The target is a HAD family hydrolase from Faecalibaculum: MNFCFDCDDTLYDMRSPFDQARAEVLPGLQADPEAFYTQTRAFSEEIFDQVQDGTLTVDQSGVLRIRKACEWWGQPVTLAQAEAFQAAYRRAQTEIRMAPELEEWLADTRSGLWILSNGPDVHQRRKFSALKTDRFFPESHTFTSGQIGFAKPDPRAFQAVTADPSDFWYIGDNYHNDMEGAKALGWHTIHFDRRHQGSGPAADYIAHDESELTALLRQLEGEYNV

The starting design is an 82-residue minibinder: GGSIPEPNDDIDDMWFYFDKAANKLHEVLDKGDSSKEDREEQLEKFEKRYEKLKKFFENYDEDVPEDAEKYYEKVVKEYEEK

The predicted pose of the binder on its target:
């Protein structure tokens, strides 16, 4: 068996460093964590062109979106609070971690372990380094769209990993890119729908957290090895 | 200049749109019946996304990453061959 993982929102929870910054800087904020994160990302999309054209720096945009999100929730923050949040968020992003349940399964498995992640090669490999993926994933089994020149759901992204997916399971959070992309080529598919965005027929299996995912992975290995 | 703060969400987002434009161009190129106009339109959108990516790095006195440049060149070469 071979299990190929997406990185973002699959090997780690992208909201986790955001929640950590919030707990540190805005402990009094009364907003559902997922709703606050989602609304903040929506404000990021709204101002994205200003980051690209240089009107806003990365940090200025991060400060602005937090001020917009807190105002939208009726709990405005000072410039100093928004700046502290942005700094805390960036620090927390350097400290991303796999859940212990996933690390335990990765350490125990005899299955082939692979990564296929969309993104620039250097940027994604910084995440791999922070997550310490080399404890489990051979470097020759790690792929980025920047390295390959094709991005999921393009079939050539998946084909860079293997020409014969009959013994391969793809695990990712994005239904279109990951589930539909892999299924079209005959991969087995596990939708890690961490955000409860919904799934569909391209997903052979569904999990919502690392406990469910690792229980499923152990079950699949037990069935395969019998 | 200053270095781009790392890690950050904006690199993730820029690459998402760059990859998406590349995928749309590949889809049009792989269809045997796409028009010349459709192919030219998707190439223009892809080139615009690459220019935005370069502009982002230039705002920090940096060149676009080497792998992004190679990715771009590979996609354009595929276009020219079709």
């Amino acid at each position: 068996m071979n299990f190929c993982f997406d990185c973002d929102d699959t090997l780690y929870d992208m909201r986790s460093p955001f929640d950590q910054a919030r707990a540190e800087v805005l402990p009094g904020l009364q907003a559902d964590p997922e709703a606050f994160y989602t609304q903040t990302r929506a404000f990021s999309e709204e101002i994205f062109d200003q980051v690209q054209d240089g009107t806003l720096t990365v940090d200025q945009s991060g400060v602005l979106r937090i001020r917009k999100a807190c105002e939208w929730w009726g709990q405005p923050v000072t410039l100093a609070q928004a700046e502290a949040f942005q700094a805390a968020y960036r620090r927390a992003q350097t400290e991303i971690r796999m859940a212990p349940e996933l690390e335990e399964w990765l350490a125990d498995t005899r299955s082939g372990l692979w990564i296929l992640s969309n993104g620039p090669d250097v940027h994604q490999r910084r995440k791999f380094s922070a997550l310490k993926t080399d404890r489990f994933f051979p470097e020759s089994h790690t792929f980025t769209s920047g390295q390959i020149g094709f991005a999921k759901p393009d079939p050539r992204a998946f084909q860079a990993v293997t020409a014969d997916p009959s013994d391969f399971w793809y695990i990712g959070d994005n239904y279109h890119n990951d589930m539909e992309g892999a299924k079209a080529l005959g991969w087995h598919t596990i939708h890690f729908d961490r955000r409860h965005q919904g799934s569909g027929p391209a997903a052979d299996y569904i999990a919502h957290d690392e406990s469910e995912l690792t229980a499923l992975l152990r079950q699949l290995e037990g069935e395969y090895n019998v | 200049g200053g270095s781009i703060p790392e890690p950050n969400d904006d690199i993730d987002d820029m690459w998402f749109y760059f990859d998406k434009a590349a995928n749309k161009l590949h889809e049009v190129l792989d269809k045997g019946d796409s028009s010349k106009e459709d192919r030219e339109e998707q190439l223009e959108k892809f080139e615009k996304r690459y220019e935005k990516l370069k502009k982002f790095f230039e705002n920090y006195d940096e060149d676009v990453p080497e792998d992004a440049e190679k990715y771009y060149e590979k996609v354009v070469k595929e276009y020219e061959e079709k």

The binder's first helix runs across the site. It meets the target's basic residues Arg41 and Arg65, a hydrophobic patch of Phe48, Val51 and Val58, the loop at Gly119 and Pro120, and the stretch from Ser145 to Arg156. The binder's N-terminal loop and other two helices add flanking contacts. All structures and binding effects here are computed predictions, not experimental findings.

## Candidate 1

Does Asp9→Glu compromise predicted binding relative to the starting design? Yes, severely. In the first helix, binder Asp9 forms salt bridges with target Arg41 and Arg65 and hydrogen bonds with Tyr89 and Gln93. Glutamate keeps both bridges but loses the Gln93 bond and the packing against Arg41 and Tyr89. Charge alone is apparently not enough, and the extra methylene may spoil the fit.

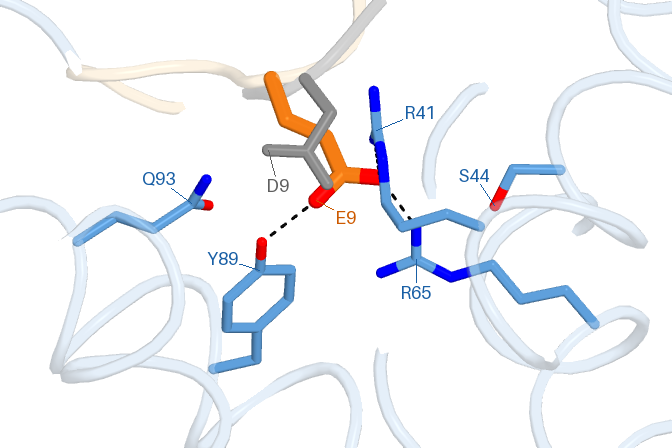
Asp9→Glu, with the old side chain gray, the new one orange, and target residues including Arg41, Arg65, Tyr89 and Gln93 blue. Here and below, any dashes link polar atoms that lie close in one sampled model; a bond that most other predictions lack is treated as absent in the text.

## Candidate 2

Is Asn23→Glu worth pursuing? No, it is predicted to bind far worse. Binder Asn23, farther along the first helix, hydrogen-bonds to the backbone of target Ala151 and Lys152. Glutamate only grazes target His176, and the binder shifts, losing contacts with target Ser145, Phe150 and Asp154. A negative charge is probably unwelcome beside this loop.

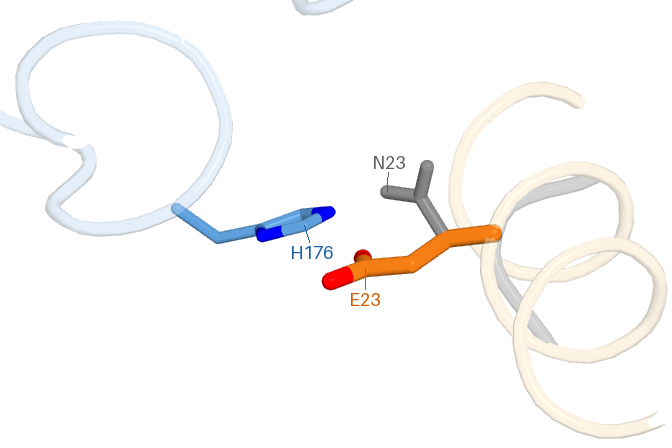
Asn23→Glu near target His176, with the old binder laid onto the new pose.

## Candidate 3

What is the verdict on Asp9→Asn: tighter, looser or the same? Looser, by prediction. Asparagine retains only the hydrogen bond to target Tyr89. It is about the size of aspartate but neutral, so the likely cost is losing both arginine salt bridges with no new contacts at this position to replace them.

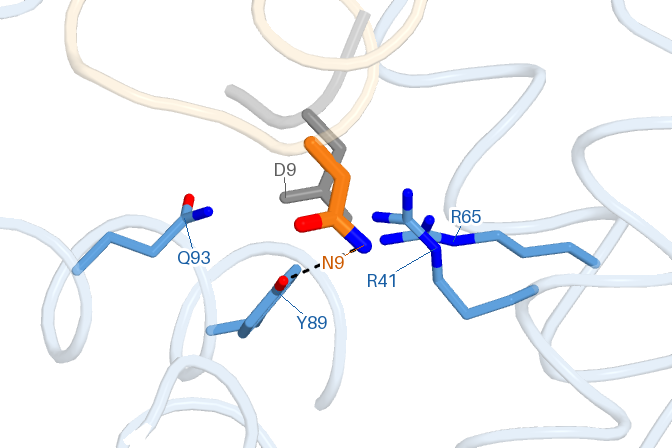
Asp9→Asn among target Arg41, Arg65, Tyr89 and Gln93.

## Candidate 4

Does Asp13→Ala compromise modelled binding? Yes, it does. One turn from binder Asp9, Asp13 also pairs with target Arg41. Alanine still rests against target Phe48 but cannot form that salt bridge, which suggests that a second acid is useful at this basic patch.

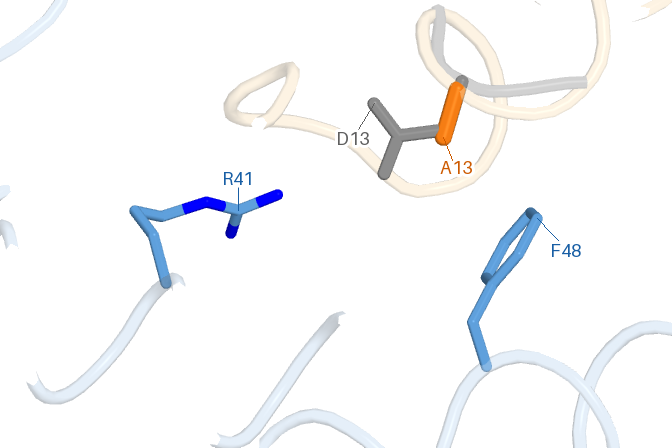
Asp13→Ala beside target Arg41 and Phe48.

## Candidate 5

Is Asp19→Glu worth pursuing? Yes, it is predicted to bind far better, and it becomes the current lead. At this first-helix position, both acids hydrogen-bond to target Ser145 and lie against Ala151. The new contacts come from binder Tyr71, in the third helix, which now reaches target Phe150 and the Ala151 backbone. The longer side chain may let the binder settle more favorably against this loop.

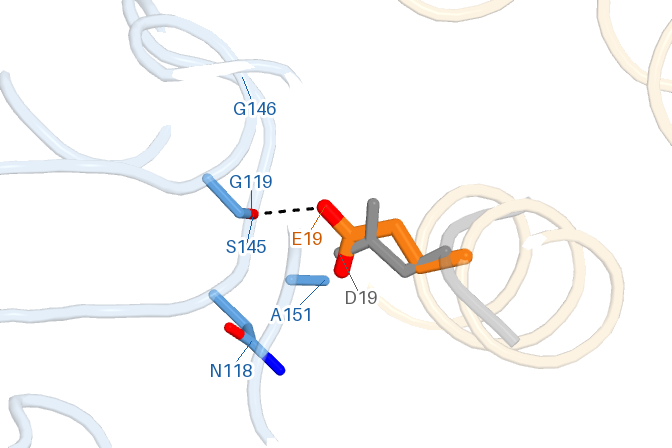
Asp19→Glu with target Gly119, Ser145 and Ala151.

## Candidate 6

Is binding with Tyr17→Lys tighter, looser or the same? About the same in the model, so the mutation is not kept. Lysine preserves this first-helix position's contact with target Phe48 and adds a salt bridge to Glu45. That bridge may only just repay the cost of drawing its charges out of water.

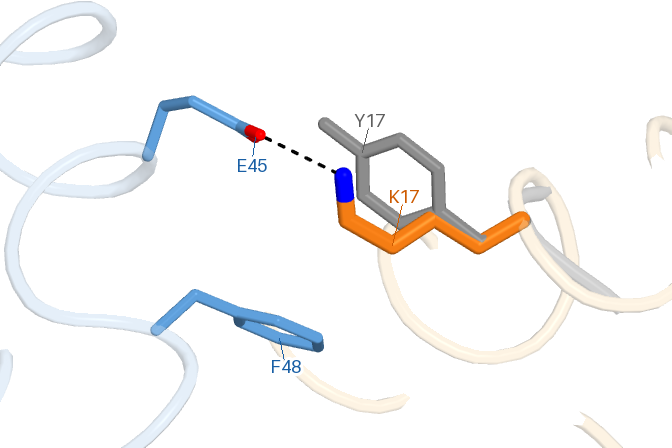
Tyr17→Lys beside target Glu45 and Phe48.

## Candidate 7

Does Pro5→Asp/Tyr60→Asn/Glu78→Tyr compromise binding? No, it is predicted to roughly match the current lead, which stays. In the binder's N-terminal loop, residue 5 trades packing on target Val58 and Arg90 for a backbone hydrogen bond to Arg126. Binder Asn60 keeps the bond to the target's Val58 backbone and adds contact with Thr57, while binder Tyr78 replaces a salt bridge to target Arg156 with a hydrogen bond. These exchanges may cancel, or each may matter little.

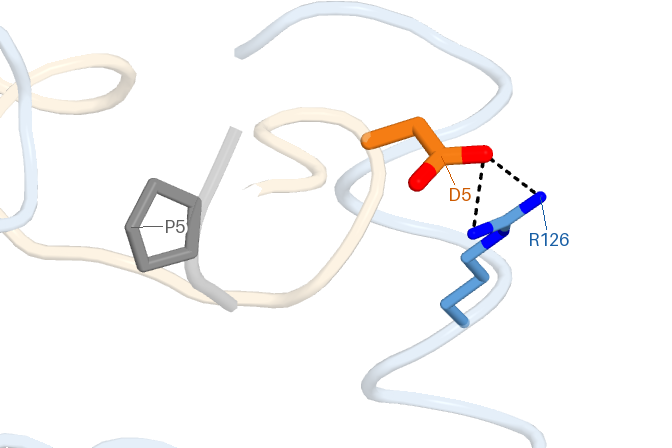
Pro5→Asp near target Arg126, with the old binder laid onto the new pose.

## Candidate 8

Is Glu6→Trp/Pro7→Asp/Ile11→Glu worth pursuing? No, its computed binding is worse. Binder Trp6 lies against target Thr94, Arg126 and Lys127 but forfeits the Arg126 salt bridge, and binder Asp7 contacts target Arg90 and Gln93. In the first helix, Glu11 largely loses isoleucine's packing on target His123. Lost contacts or a floppier loop without proline could be responsible, but the mutations cannot be judged separately.

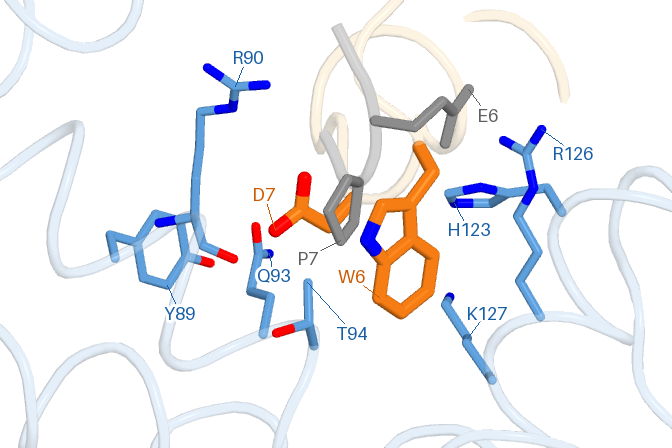
Glu6→Trp/Pro7→Asp with target Arg90, Gln93, Thr94, His123, Arg126 and Lys127.

## Candidate 9

What is the verdict on Tyr60→Glu: tighter, looser or the same? Predicted binding is about the same, and the current lead stands. Both side chains at this second-helix position hydrogen-bond to the backbone of target Val58, so the aromatic ring seems dispensable.

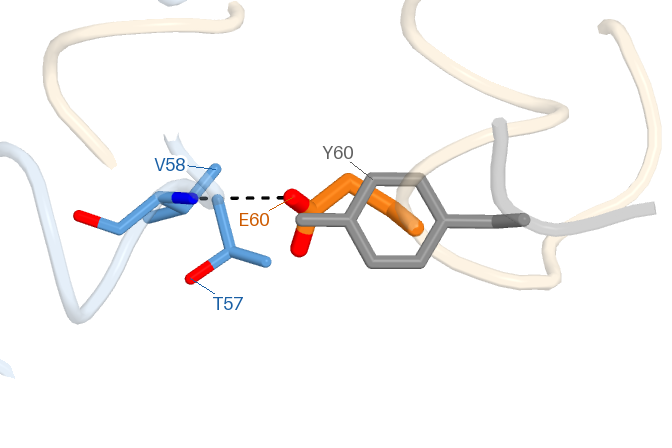
Tyr60→Glu beside target Thr57 and Val58.

## Candidate 10

Does Met14→Gly compromise binding? No, the model puts it about level with the current lead, which is retained. Glycine gives up most of binder Met14's packing on target Phe48 and Gln52. New contacts may compensate: binder Asp10 meets target Phe48, binder Tyr17 bonds to target Glu45, and binder Arg49 pairs with target Asp49.

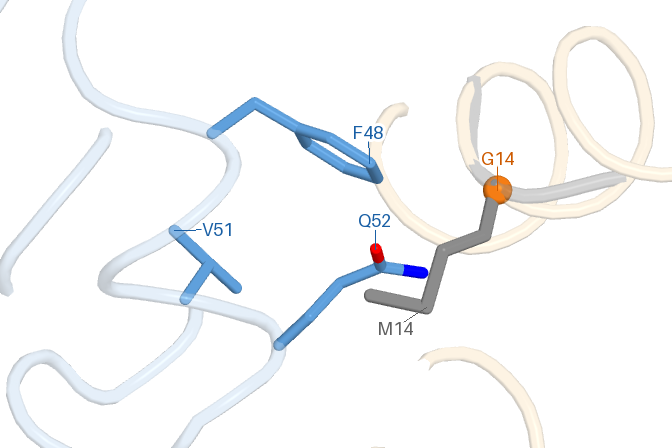
Binder Met14→Gly opposite target Phe48, Val51 and Gln52.

## Candidate 11

Is Asp67→Glu worth pursuing? No, it is expected to bind worse. In the binder's third helix, Asp67 bonds to the backbone of target Asp121 and touches Gly146. Glutamate keeps that bond and leaves Gly146 for contacts with target Pro120 and Val122, while the binder's N-terminal loop loses packing on target Val58 and Arg90. The local contacts do not readily explain the decline.

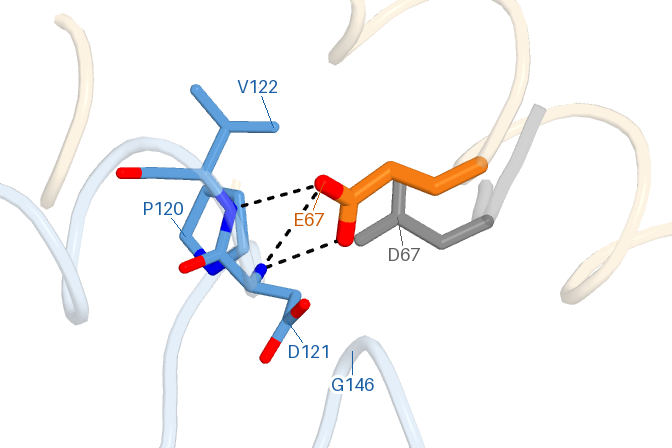
Asp67→Glu with target Pro120, Asp121, Val122 and Gly146.

## Candidate 12

Does Trp15→Leu leave binding tighter, looser or the same? Far looser, the model predicts. Binder Trp15, in the first helix, spreads its ring over target Gly119, Pro120 and Gly146. Leucine merely brushes target Asn118, Ala151 and Lys152, and the binder adopts a different pose. Glycines leave the backbone exposed, and a broad, flat ring probably covers it better than a small branched chain can.

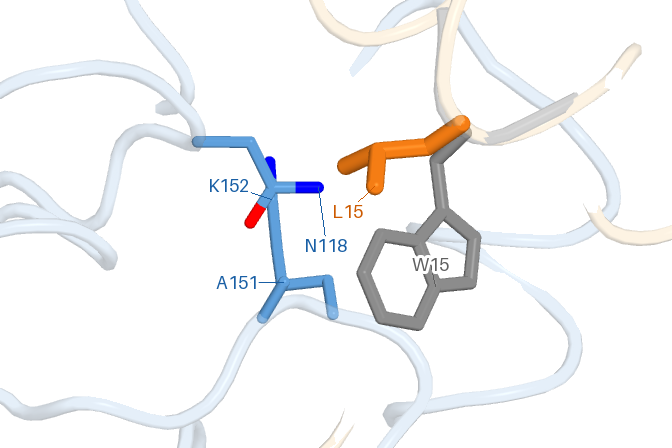
Trp15→Leu near target Asn118, Ala151 and Lys152, with the old binder laid onto the new pose.

## Candidate 13

Does His26→Arg compromise binding? No, it is a predicted improvement and joins Glu19 in the current lead. Late in the first helix, arginine keeps histidine's packing on target Phe150 and swaps a hydrogen bond to Asp154 for one to the Gly149 backbone. Reaching that backbone may outweigh two apparent costs: arginine sits near the like-charged target Arg156, and binder Glu78 loses its salt bridge to that residue.

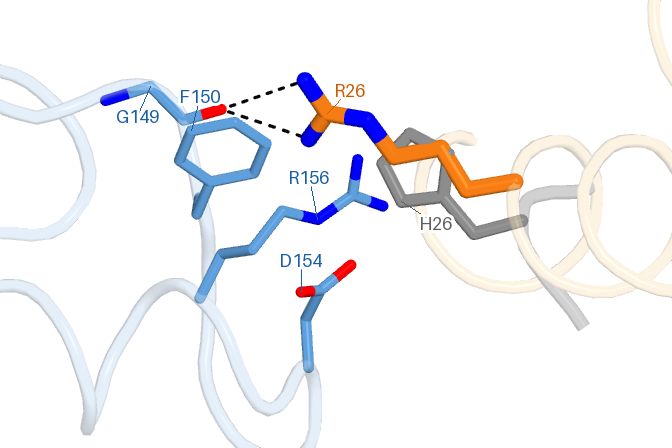
His26→Arg among target Gly149, Phe150, Asp154 and Arg156.

## Candidate 14

Is Arg49→Met/Tyr60→Asn/Glu62→Trp worth pursuing? Yes, its modelled binding is better, and all three mutations enter the current lead. Binder Trp62 lies against target Val58, where the loop's glutamate had no stable contact. Binder Asn60 keeps the backbone bond to target Val58 and packs against it and Thr57, while Met49, like the arginine it replaces, hardly reaches target Gln52. The binder's N-terminal loop also moves toward target Arg126. Better burial of Val58 is a plausible reason, though no single mutation can take the credit.

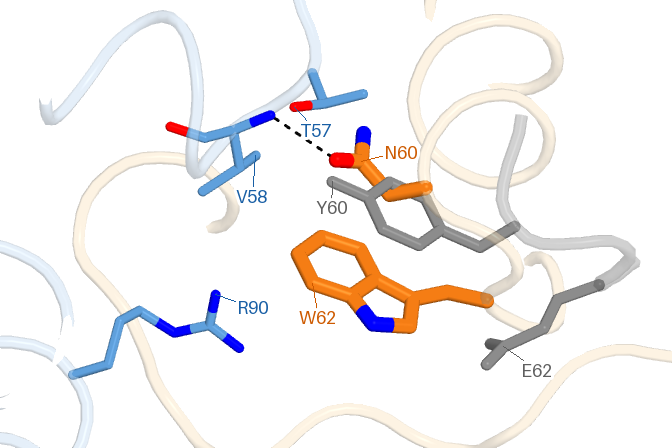
Tyr60→Asn/Glu62→Trp with target Thr57, Val58 and Arg90, the old binder laid onto the new pose.

## Candidate 15

What is the verdict on Asp9→Gln/Asn23→Leu/Lys74→Met: tighter, looser or the same? About the same by prediction, so none is kept. Binder Gln9 loses both salt bridges but retains bonds to target Tyr89 and Gln93, adds one to Tyr37, and packs against the target's Met14 and Arg41. Binder Leu23 trades its bond to target Ala151 for packing on Pro153, and binder Met74 touches target Gly149 as well as Phe150. New contacts seem able to offset lost polar ones, at least in this combination.

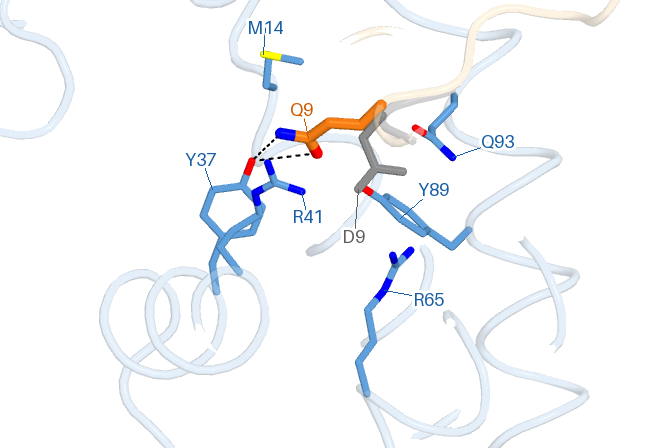
Asp9→Gln among target Met14, Tyr37, Arg41, Arg65, Tyr89 and Gln93.

## Candidate 16

Does Glu6→Tyr/Arg26→Lys/Asn60→Lys compromise predicted binding? Yes, greatly. Binder Lys26 gains a salt bridge to target Asp154 but loses Gly149 and Phe150, and remains near Arg156. Binder Lys60 bonds to the backbone of target Val51 instead of Val58. Binder residue 6 moves from target Thr94 to Arg126, which loses its bonds to the binder's backbone. Losing Arg26 probably contributes, given its benefit alone, but the other mutations may share the blame.

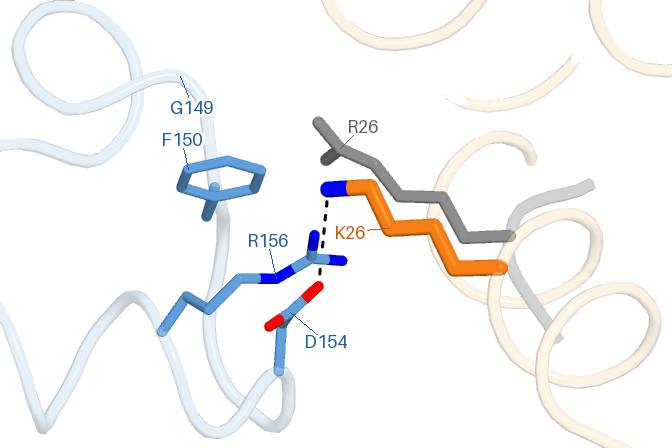
Arg26→Lys among target Gly149, Phe150, Asp154 and Arg156.

## Candidate 17

Is Asp9→Asn/Trp15→Asp/Asn23→Met worth pursuing? No, it is predicted to bind far worse. These first-helix mutations remove the charge facing target Arg41 and Arg65, the ring covering Gly119 and Pro120, and the amide bonded to Ala151. The binder cannot be placed reliably, so its new contacts are unknown, but the result agrees with the single mutations at positions 9 and 15.

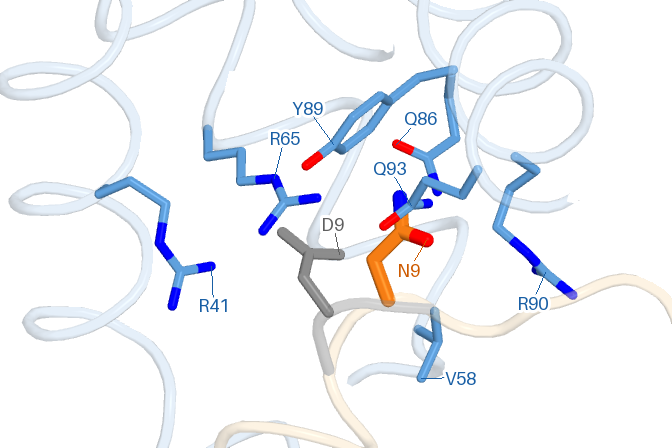
Asp9→Asn near target Arg41, Arg65, Tyr89 and Gln93, with the variant laid onto the earlier design's pose.

## The design and its lessons

The best design is candidate 14, carrying Asp19→Glu/His26→Arg/Arg49→Met/Tyr60→Asn/Glu62→Trp. It is predicted to bind far better than the start, with a confidently modelled interface.

Its sequence is: GGSIPEPNDDIDDMWFYFEKAANKLREVLDKGDSSKEDREEQLEKFEKMYEKLKKFFENNDWDVPEDAEKYYEKVVKEYEEK

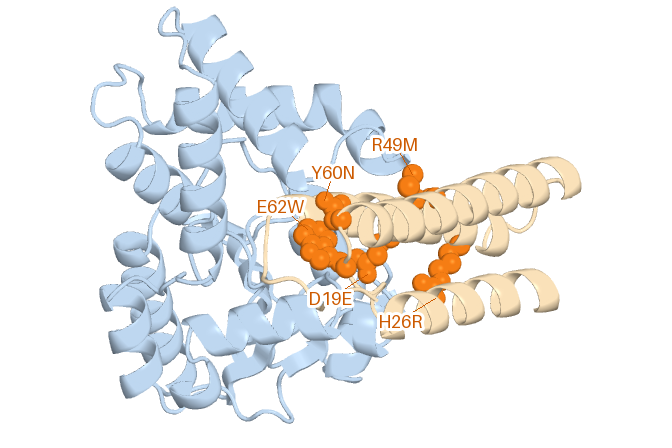
The final complex, with the target pale blue, the binder pale orange and the side chains that differ from the start as orange spheres.

The predictions favor a binder anchored by its first helix. That means aspartates at positions 9 and 13 facing the target's Arg41 and Arg65 patch, tryptophan at 15 over target Gly119 and Pro120, glutamate at 19 reaching target Ser145, and arginine at 26 against target Gly149 and Phe150. Binder position 23 suits a neutral residue, with asparagine the best supported; leucine there and glutamine at 9 are tolerated together alongside Met74. Binder Asn60 and Trp62 around target Val58 are favored as a set with Met49, while positions 14, 17 and 60 each tolerate a single substitution.

The predictions argue against glutamate at binder positions 9, 23 or 67, a smaller residue at 15, and removing the charge at 9 or 13 without replacement contacts. Side-chain length has to be judged site by site, since the same step from aspartate to glutamate greatly helps predicted binding at 19 and greatly harms it at 9.